Substitutions in a minibinder directed at a bacterial UspA domain-containing protein

The target is a bacterial UspA domain-containing protein.

Target sequence: MIYRPKAGDFKNKPTPLDDRGGMSQEKILVPLGPDSRDLKAVHHALALAKRVKARVYLLFFRDASLKHGTPSLVEDACTEVIQTACEDGLQVSYHISESNYEDELLSVIESKHIDLIVMNHTETGLEKAIRRIIPLISCQVVQVRDKNDINFLS

Starting minibinder sequence: PISLRELKEILRRRGYRIIPREYAEYLREEGARVKEIRRRPPGSEEEEVLIVFVPAGAEEVELEELQ

The two are predicted to dock like this:
């Protein structure tokens, strides 16, 4: 399949326009598989973004074999986390994908100019896809096991 | 003298990574190990500073020999 429909760009948080002082904003991607139940990568990315004023993109994968439009448990768990982060002034967007892992990851990394991918270490299928695309991307990839226990894949 | 490419490979094989300073500052605050390497690359008169993440439990003694 060569067509990758997107539900549009990441939802509804405008990029701040008031400081264009020549600083390039870092962009962090957190991909989350349909069976994900672990929020450590989300919390790591948000805590880092707060310190360095980065933008966070959450990419939720849904199982394409199930009834489409069915939210995953991790999507529901992240609703309040995202709302709280936005109230704290963080730039957080999310996108929902039923597409192939590798194709969607490559598309998002390129179109959003992702600098860092933060993922949970418990995501076996997603990890395999990430490892296959590492030769094709220039950004760093880190797995989070705990606040101070991370593993770089790239 | 070791080139930057050779240094990155040595570090990567041990799970170490050269990372941006601001990420290193965040990781250090969360309790991770972060080291600085100051070196003069082969054929250069200028010193460079590299910020290195050191994995939990990794032996760190050999990084001092690369300064």
């Amino acid at each position: 399949m060569i067509y990758r429909p997107k539900a549009g760009d990441f939802k509804n948080k405008p990029t701040p326009l008031d400081d264009r002082g020549g600083m390039s904003q870092e962009k962090i991607l957190v991909p989350l598989g349909p069976d994900s139940r672990d929020l450590k990568a989300v919390h790591h990315a948000l805590a880092l973004a707060k310190r360095v004023k980065a933008r966070v993109y959450l990419l939720f994968f849904r199982d394409a074999s199930l009834k489409h439009g069915t939210p995953s448990l991790v999507e529901d768990a992240c609703t309040e986390v995202i709302q709280t982060a936005c109230e704290d002034g963080l730039q957080v967007s999310y996108h929902i994908s039923e597409s192939n892992y590798e194709d969607e990851l490559l598309s998002v990394i390129e179109s959003k100019h992702i600098d860092l991918i933060v993922m949970n270490h418990t995501e076996t299928g997603l990890e395999k896809a990430i490892r296959r695309i590492i030769p094709l991307i220039s950004c760093q990839v880190v797995q989070v096991r705990d606040k101070n226990d991370i593993n770089f894949l790239s | 003298p070791i080139s930057l490419r050779e240094l990155k490979e040595i570090l990567r094989r041990r799970g170490y990574r050269i990372i941006p300073r601001e990420y290193a500052e965040y990781l250090r605050e969360e309790g991770a190990r972060v080291k600085e390497i100051r070196r003069r690359p082969p054929g250069s008169e200028e010193e460079e500073v590299l910020i290195v993440f050191v994995p939990a439990g990794a032996e760190e003694v050999e990084l001092e020999e690369l300064q």

All structures and effects on binding are computed rather than measured, reflecting a model's assessment of the predicted interface.

The first mutant carries Glu22→Arg in the binder's second helix and is predicted to be harmless. Glu22 only grazes target Arg51 and Val52, whereas the arginine rests against Val52, and binder Glu30 gains a backbone hydrogen bond to target Asn148. Reversing the charge makes no appreciable difference, which suggests a peripheral position. The starting design remains the parent, the best design so far and the one from which the next mutant is made.

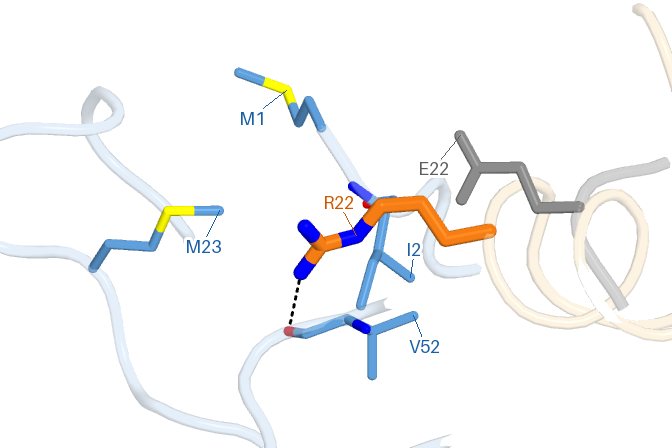
Glu22→Arg near target Val52, with the old side chain in gray, the new one in orange and target residues in blue. Dashes in these pictures mark polar contacts in a single prediction; the description keeps to bonds found in a majority of the models.

Combining Tyr23→Pro, Tyr26→His and Leu27→Ala in the same helix gives a mutant that comes out behind in the prediction. In the parent, Tyr23 hydrogen-bonds to target His44 and lies against Leu48, Leu116 and Phe152. Binder Tyr26 covers target His44, Ala47, Leu48 and Arg51, and binder Leu27 meets target Ile150. The mutant cannot be placed reliably on the target. Lost nonpolar surface is a plausible cause, although the three substitutions cannot be separated.

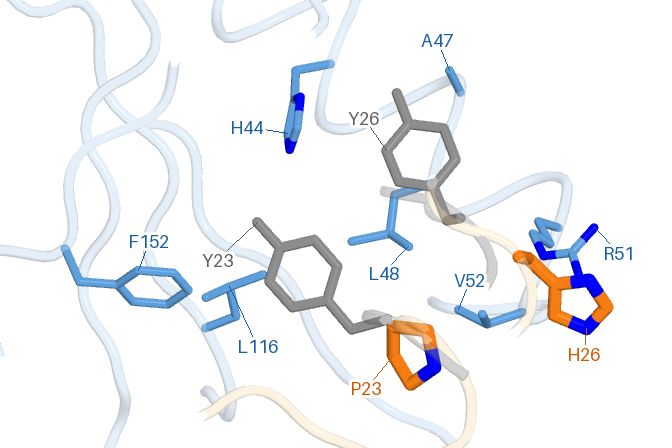
Tyr23→Pro and Tyr26→His, overlaid on the parent's pose near target His44, Leu48 and Phe152.

Tyr26→Phe alone is predicted to be helpful, and this mutant becomes the parent. The phenyl ring meets the same residues of the target helix as the tyrosine does: His44, Ala47, Leu48 and Arg51. The contacts therefore do not explain the gain, though a ring without a hydroxyl may better suit the nonpolar surface around Ala47 and Leu48.

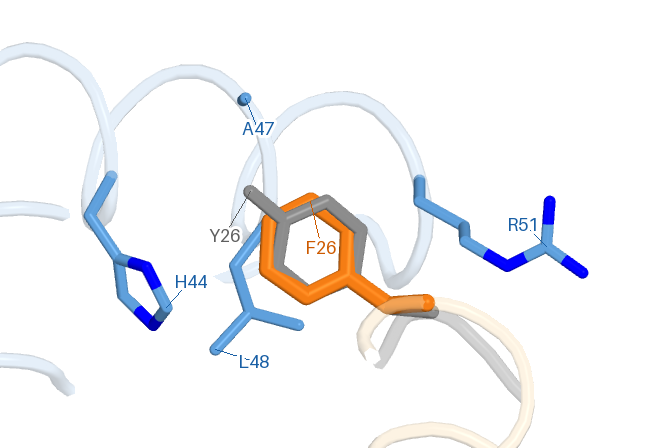
Tyr26→Phe beside target His44, Ala47, Leu48 and Arg51.

Glu22→Ile, Glu30→Lys and Phe53→Ile together are predicted to be severely damaging. The parent's Glu22 and Glu30 touch target Val52 and Lys147, respectively, while its Phe53, in the third strand, lies against target Ile150 and Phe152. No dependable binding arrangement emerges for the mutant. Removing the aromatic ring or bringing a positive charge next to Lys147 could each contribute.

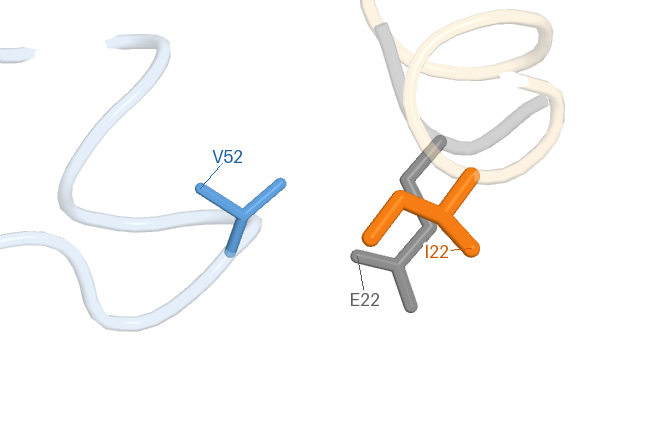
Glu22→Ile, overlaid on the parent's pose beside target Val52.

With Glu30→Asp, in the second helix, the design comes out behind in the prediction. The aspartate keeps the contact with target Lys147 and also touches Asn148, to which it makes a backbone hydrogen bond. These additions do not account for the decline. Since the charge is unchanged, the cost may lie in aspartate's shorter reach or its lower tendency to form a helix.

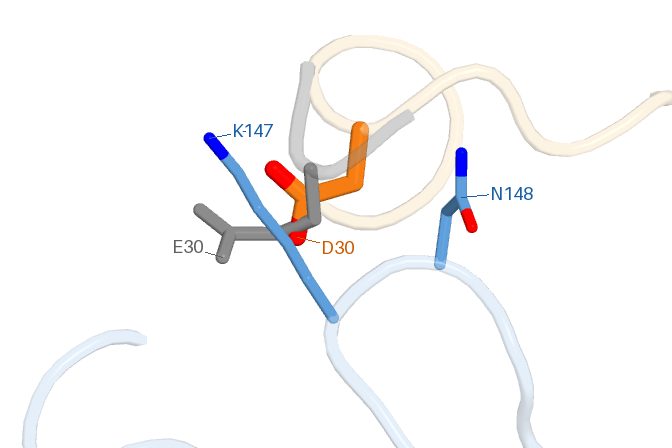
Glu30→Asp with target Lys147 and Asn148.

Leu27→Ile is predicted to be very harmful. Binder Leu27 rests against Ile150 in a target loop, and with its isomer in place the binder's position on the target becomes uncertain. The two side chains are similarly hydrophobic, so shape is the likely issue: isoleucine branches close to the backbone and may fit poorly between the binder helix and that loop.

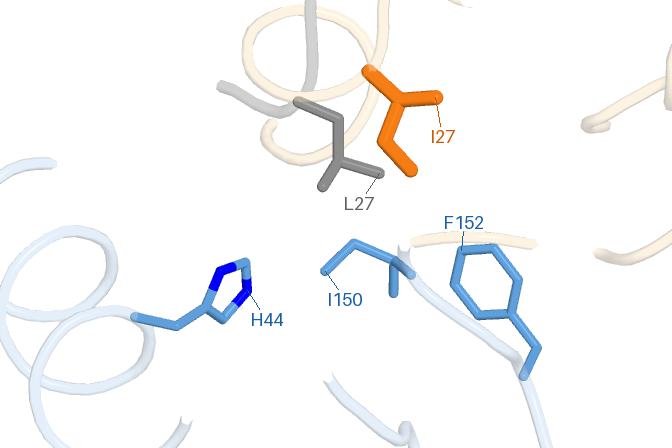
Leu27→Ile near target His44, Ile150 and Phe152.

Pro20→Ser, in the loop before the binder's second helix, comes out level with the parent in the prediction and is not retained at this step. Neither residue makes a persistent target contact. The binder nevertheless shifts, gaining a backbone hydrogen bond from Ile18 to target Gln140. It loses the hydrogen bond from Arg17 to the backbone of target Ser154 and the contact of Glu22 with target Val52, and these changes may roughly cancel.

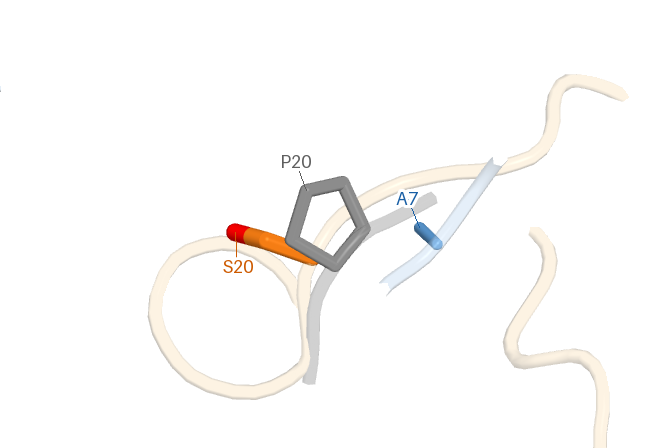
Pro20→Ser near target Ala7, with the parent overlaid on the mutant's pose.

The next mutant combines Pro20→Ser with two other loop substitutions, Ala32→Asn and Pro55→His, and comes out far ahead in the prediction. All three are carried forward. Where Ala32 only brushes target Asn148, Asn32 lies against it and hydrogen-bonds to the backbone of target Lys147. Pro55 has no lasting target contact, whereas His55 hydrogen-bonds to target Asn151. The contact changes seen with Ser20 alone recur, and binder Phe26 loses its contact with target Arg51.

Because Ser20 is neutral by itself and still does not engage the target, the gain probably involves the new polar side chains at positions 32 and 55, which suit a target loop rich in hydrogen-bonding groups. Their separate shares, and any cooperation with Ser20, are unresolved.

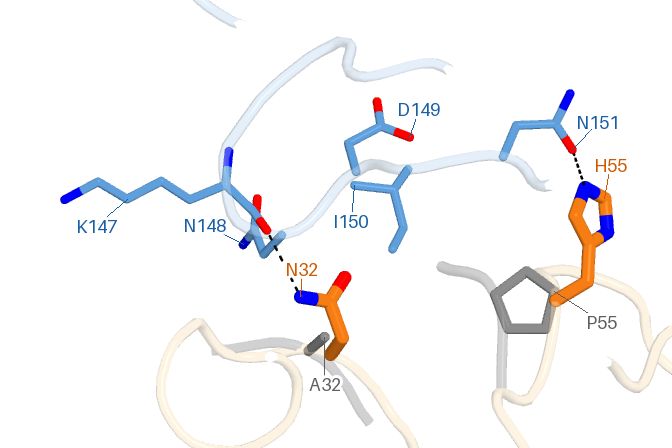
Ala32→Asn and Pro55→His along the target segment from Lys147 to Asn151.

On this new parent, Phe26→Trp is predicted to be harmful. Phe26 now touches target Ala47 and Leu48, and the larger indole reaches His44 and Arg51 as well, while binder Glu22 regains target Val52. Broader contact thus does not ensure a better design. The site may accommodate a single ring more comfortably than a fused pair, but the contacts do not reveal the penalty.

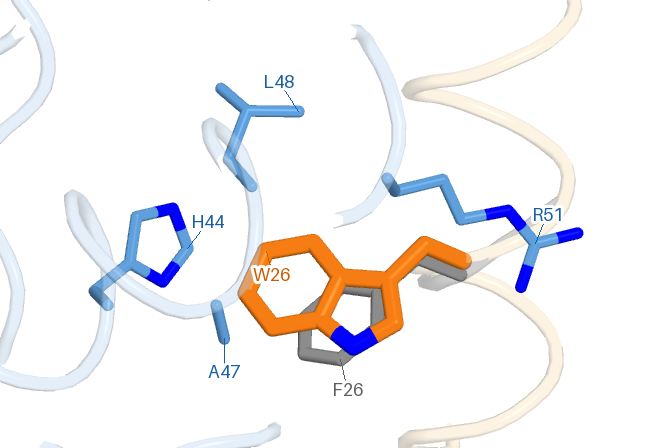
Phe26→Trp beside target His44, Ala47, Leu48 and Arg51, with the parent overlaid on the mutant's pose.

Ile18→Val, in the binder's first strand, is predicted to be tolerated, and the parent stays as it is. Both residues hydrogen-bond to target Gln140 through the backbone, an interaction that should be insensitive to slight shortening of the side chain. Binder Leu27 picks up a contact with target Phe152, without evident benefit.

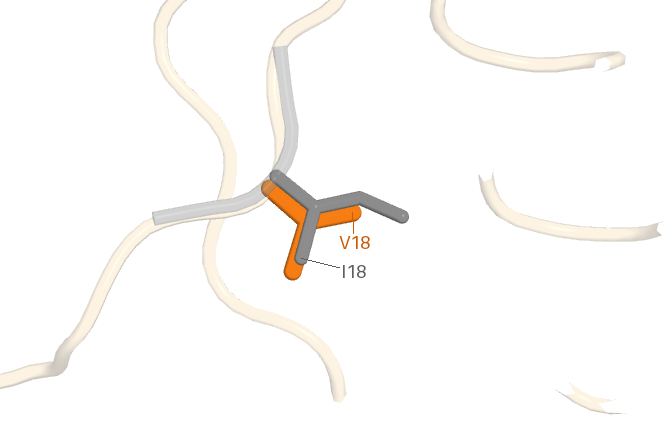
Ile18→Val, with no target residue close enough to be drawn.

Glu30→Gln leaves the prediction essentially unchanged and is not adopted. Glutamine lies against target Lys147 just as glutamate does, so a negative charge appears dispensable here. Together with the poorer result for aspartate, this suggests that side-chain length or compatibility with the helix matters more.

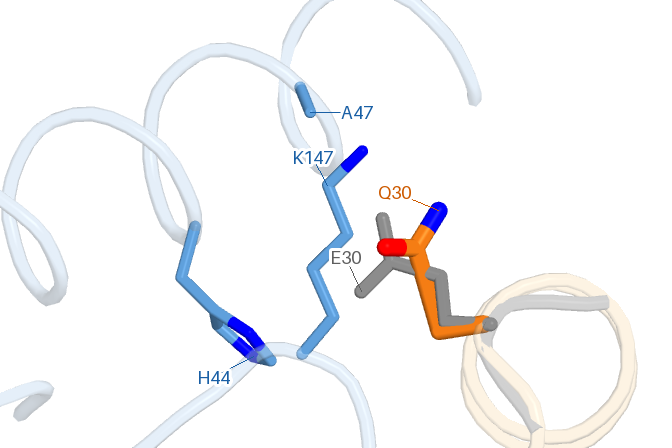
Glu30→Gln near target His44, Ala47 and Lys147.

Arg17→Glu, in the first strand, is predicted to be advantageous and is incorporated into the parent. The glutamate preserves the arginine's contact with target Phe152 and adds a hydrogen bond to Gln140 on a target strand. Binder His55 also settles against target Asn151. A carboxylate is a good acceptor for the glutamine amide, and the new bond may reinforce the neighboring backbone link made by binder Ile18.

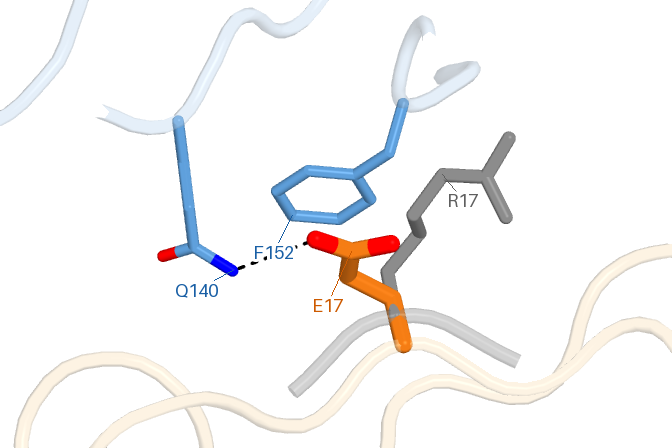
Arg17→Glu with target Gln140 and Phe152, the parent being overlaid on the mutant's pose.

A mutant bearing Arg21→Tyr, Glu22→Asp and Tyr23→Pro, at the start of the second helix, comes out far behind in the prediction. Its placement on the target is unreliable. In the parent, Arg21 has no consistent target partner and Glu22 only skims target Val52, but Tyr23 engages target His44, Leu48, Leu116 and Phe152. Replacing that ring with proline is the most plausible cause, though it is not tested alone.

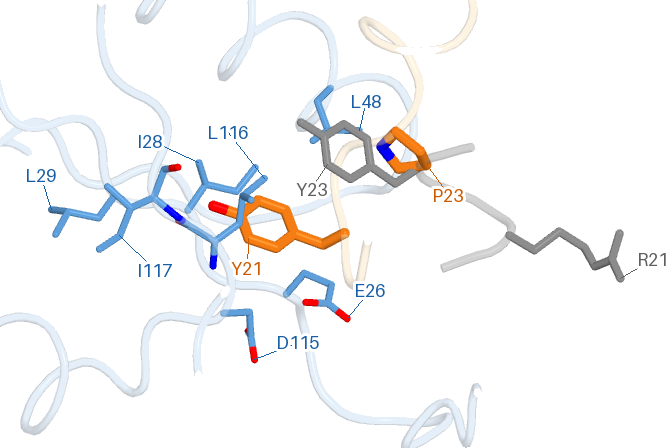
Arg21→Tyr and Tyr23→Pro, overlaid on the parent's pose near target Ile28, Leu48 and Leu116.

Ile19→Trp, Tyr23→Pro and Glu30→His are jointly predicted to be highly damaging, and no credible complex is obtained. The parent's Ile19, in a loop, touches target Phe152, and its Glu30 touches target Lys147. Proline again removes the ring and hydroxyl of binder Tyr23, while tryptophan might crowd Phe152. The individual effects remain unknown.

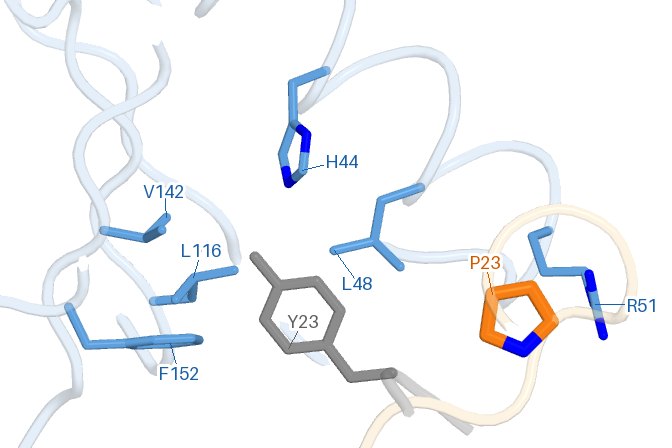
Tyr23→Pro, overlaid on the parent's pose among target His44, Leu48, Leu116 and Phe152.

Phe53→Asp puts the design far behind in the prediction. Binder Phe53 spans target Ile150 and Phe152, whereas the aspartate reaches only Phe152. The binder shifts, with its Arg12 leaving target Ser154 and its Phe26 meeting target His44. A small charged group is probably a poor partner for this hydrophobic patch, as it covers less surface and is costly to remove from water.

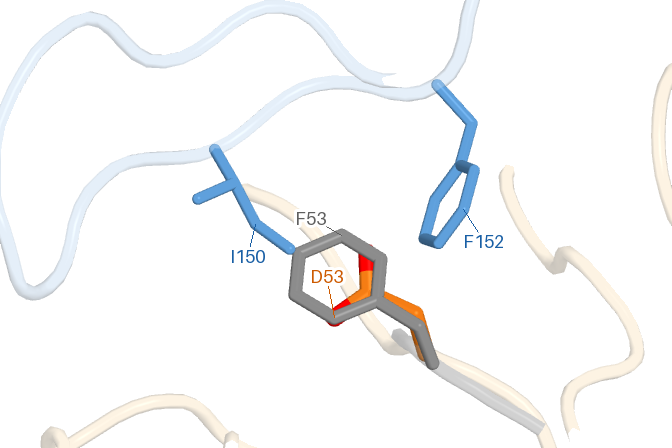
Phe53→Asp beside target Ile150 and Phe152.

The combination of Leu7→Glu, Ile18→Phe and Tyr23→Trp is predicted to be strongly harmful. Trp23 retains the contacts with target Leu48, Leu116 and Phe152 and adds Gln140, but lacks the tyrosine's hydrogen bond to His44. Binder Phe18 keeps the backbone bond to target Gln140. Elsewhere, binder Phe26 gains target His44 and Arg51, and binder Arg12 loses target Ser154. The missing hydrogen bond may matter, but so may a new charge at position 7, which makes no regular target contact yet could disturb how the first helix sits in the binder's fold.

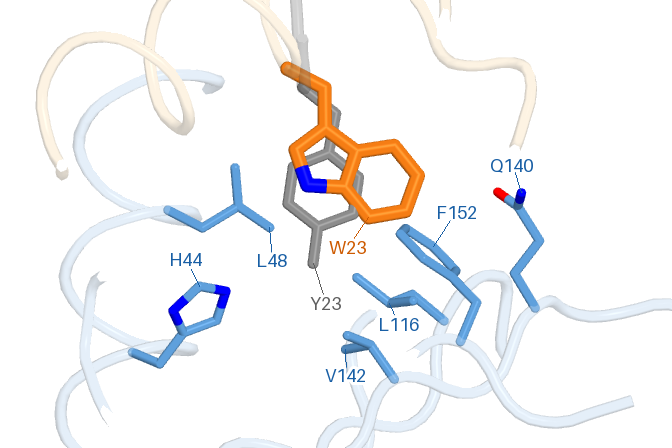
Tyr23→Trp among target His44, Leu48, Leu116, Gln140 and Phe152.

When Tyr23→Leu, Phe26→Ile and His55→Pro are made together, the mutant comes out far behind in the prediction, with no well-defined binding mode. It gives up both aromatic rings facing target Leu48. It also lacks His55, which in the current parent lies against target Asn151 and Phe152 and hydrogen-bonds to Asn151 and the Phe152 backbone. Hydrophobic character alone seems insufficient across these positions, although no single substitution can be blamed.

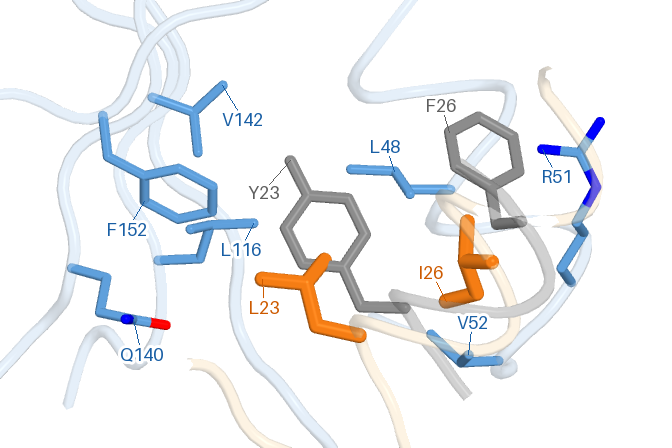
Tyr23→Leu and Phe26→Ile, overlaid on the parent's pose near target Leu48, Arg51, Leu116 and Phe152.

Leu50→Pro, in the binder's third strand, is predicted to be damaging. Neither residue has a stable target contact, but binder Phe53, on the same strand, loses target Ile150 and Phe152, and binder Arg12 loses target Ser154. New contacts from binder Glu17 to target Gln140, Asn32 to the backbone of target Asp149, and His55 to target Ile150 do not compensate. Proline lacks the backbone NH used in strand pairing and may distort the support for Phe53.

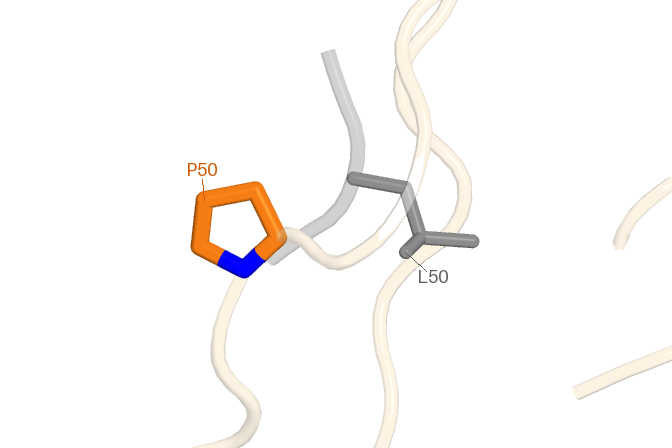
Leu50→Pro, with the parent overlaid on the mutant's pose and no target residue near enough to be drawn.

The best design carries Arg17→Glu, Pro20→Ser, Tyr26→Phe, Ala32→Asn and Pro55→His. It comes out far ahead of the starting design in the prediction, and its interface is modelled with confidence.

Final sequence: PISLRELKEILRRRGYEIISREYAEFLREEGNRVKEIRRRPPGSEEEEVLIVFVHAGAEEVELEELQ

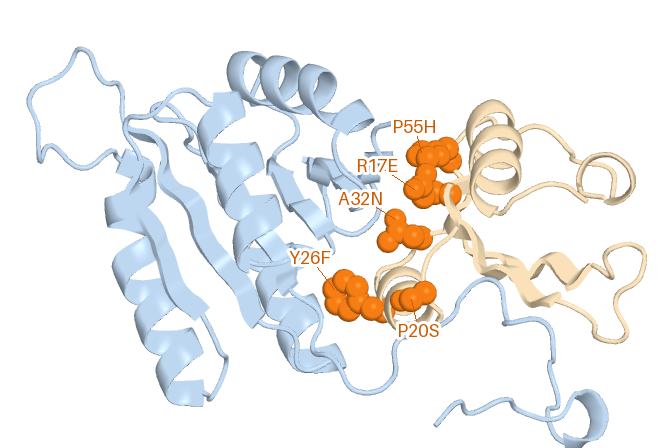
The final complex, with the target in pale blue, the binder in pale orange and side chains that differ from the start as orange spheres.

The predictions favor a binder that covers the target's nonpolar surface at Ala47, Leu48, Leu116, Ile150 and Phe152 with closely fitting side chains. On the binder, this means phenylalanine rather than tyrosine or tryptophan at position 26, leucine rather than isoleucine at 27, and a large hydrophobic residue such as phenylalanine at 53, with Ile19 alongside. Binder Tyr23 appears central, pairing nonpolar contact with a hydrogen bond to target His44, although it is only ever replaced together with other residues.

Around this core, the predictions favor hydrogen-bonding side chains: glutamate at 17 for target Gln140, and asparagine at 32 together with histidine at 55 for the target segment from Lys147 to Phe152. Binder Glu25 and Glu29 form salt bridges with target Arg51, but their importance is untested. Binder positions 18, 20 and 22 tolerate the single substitutions tried, and position 30 accepts glutamate or glutamine. The changes to avoid are aspartate at 30 or 53, proline at 50 in the supporting strand, and combinations that remove Tyr23.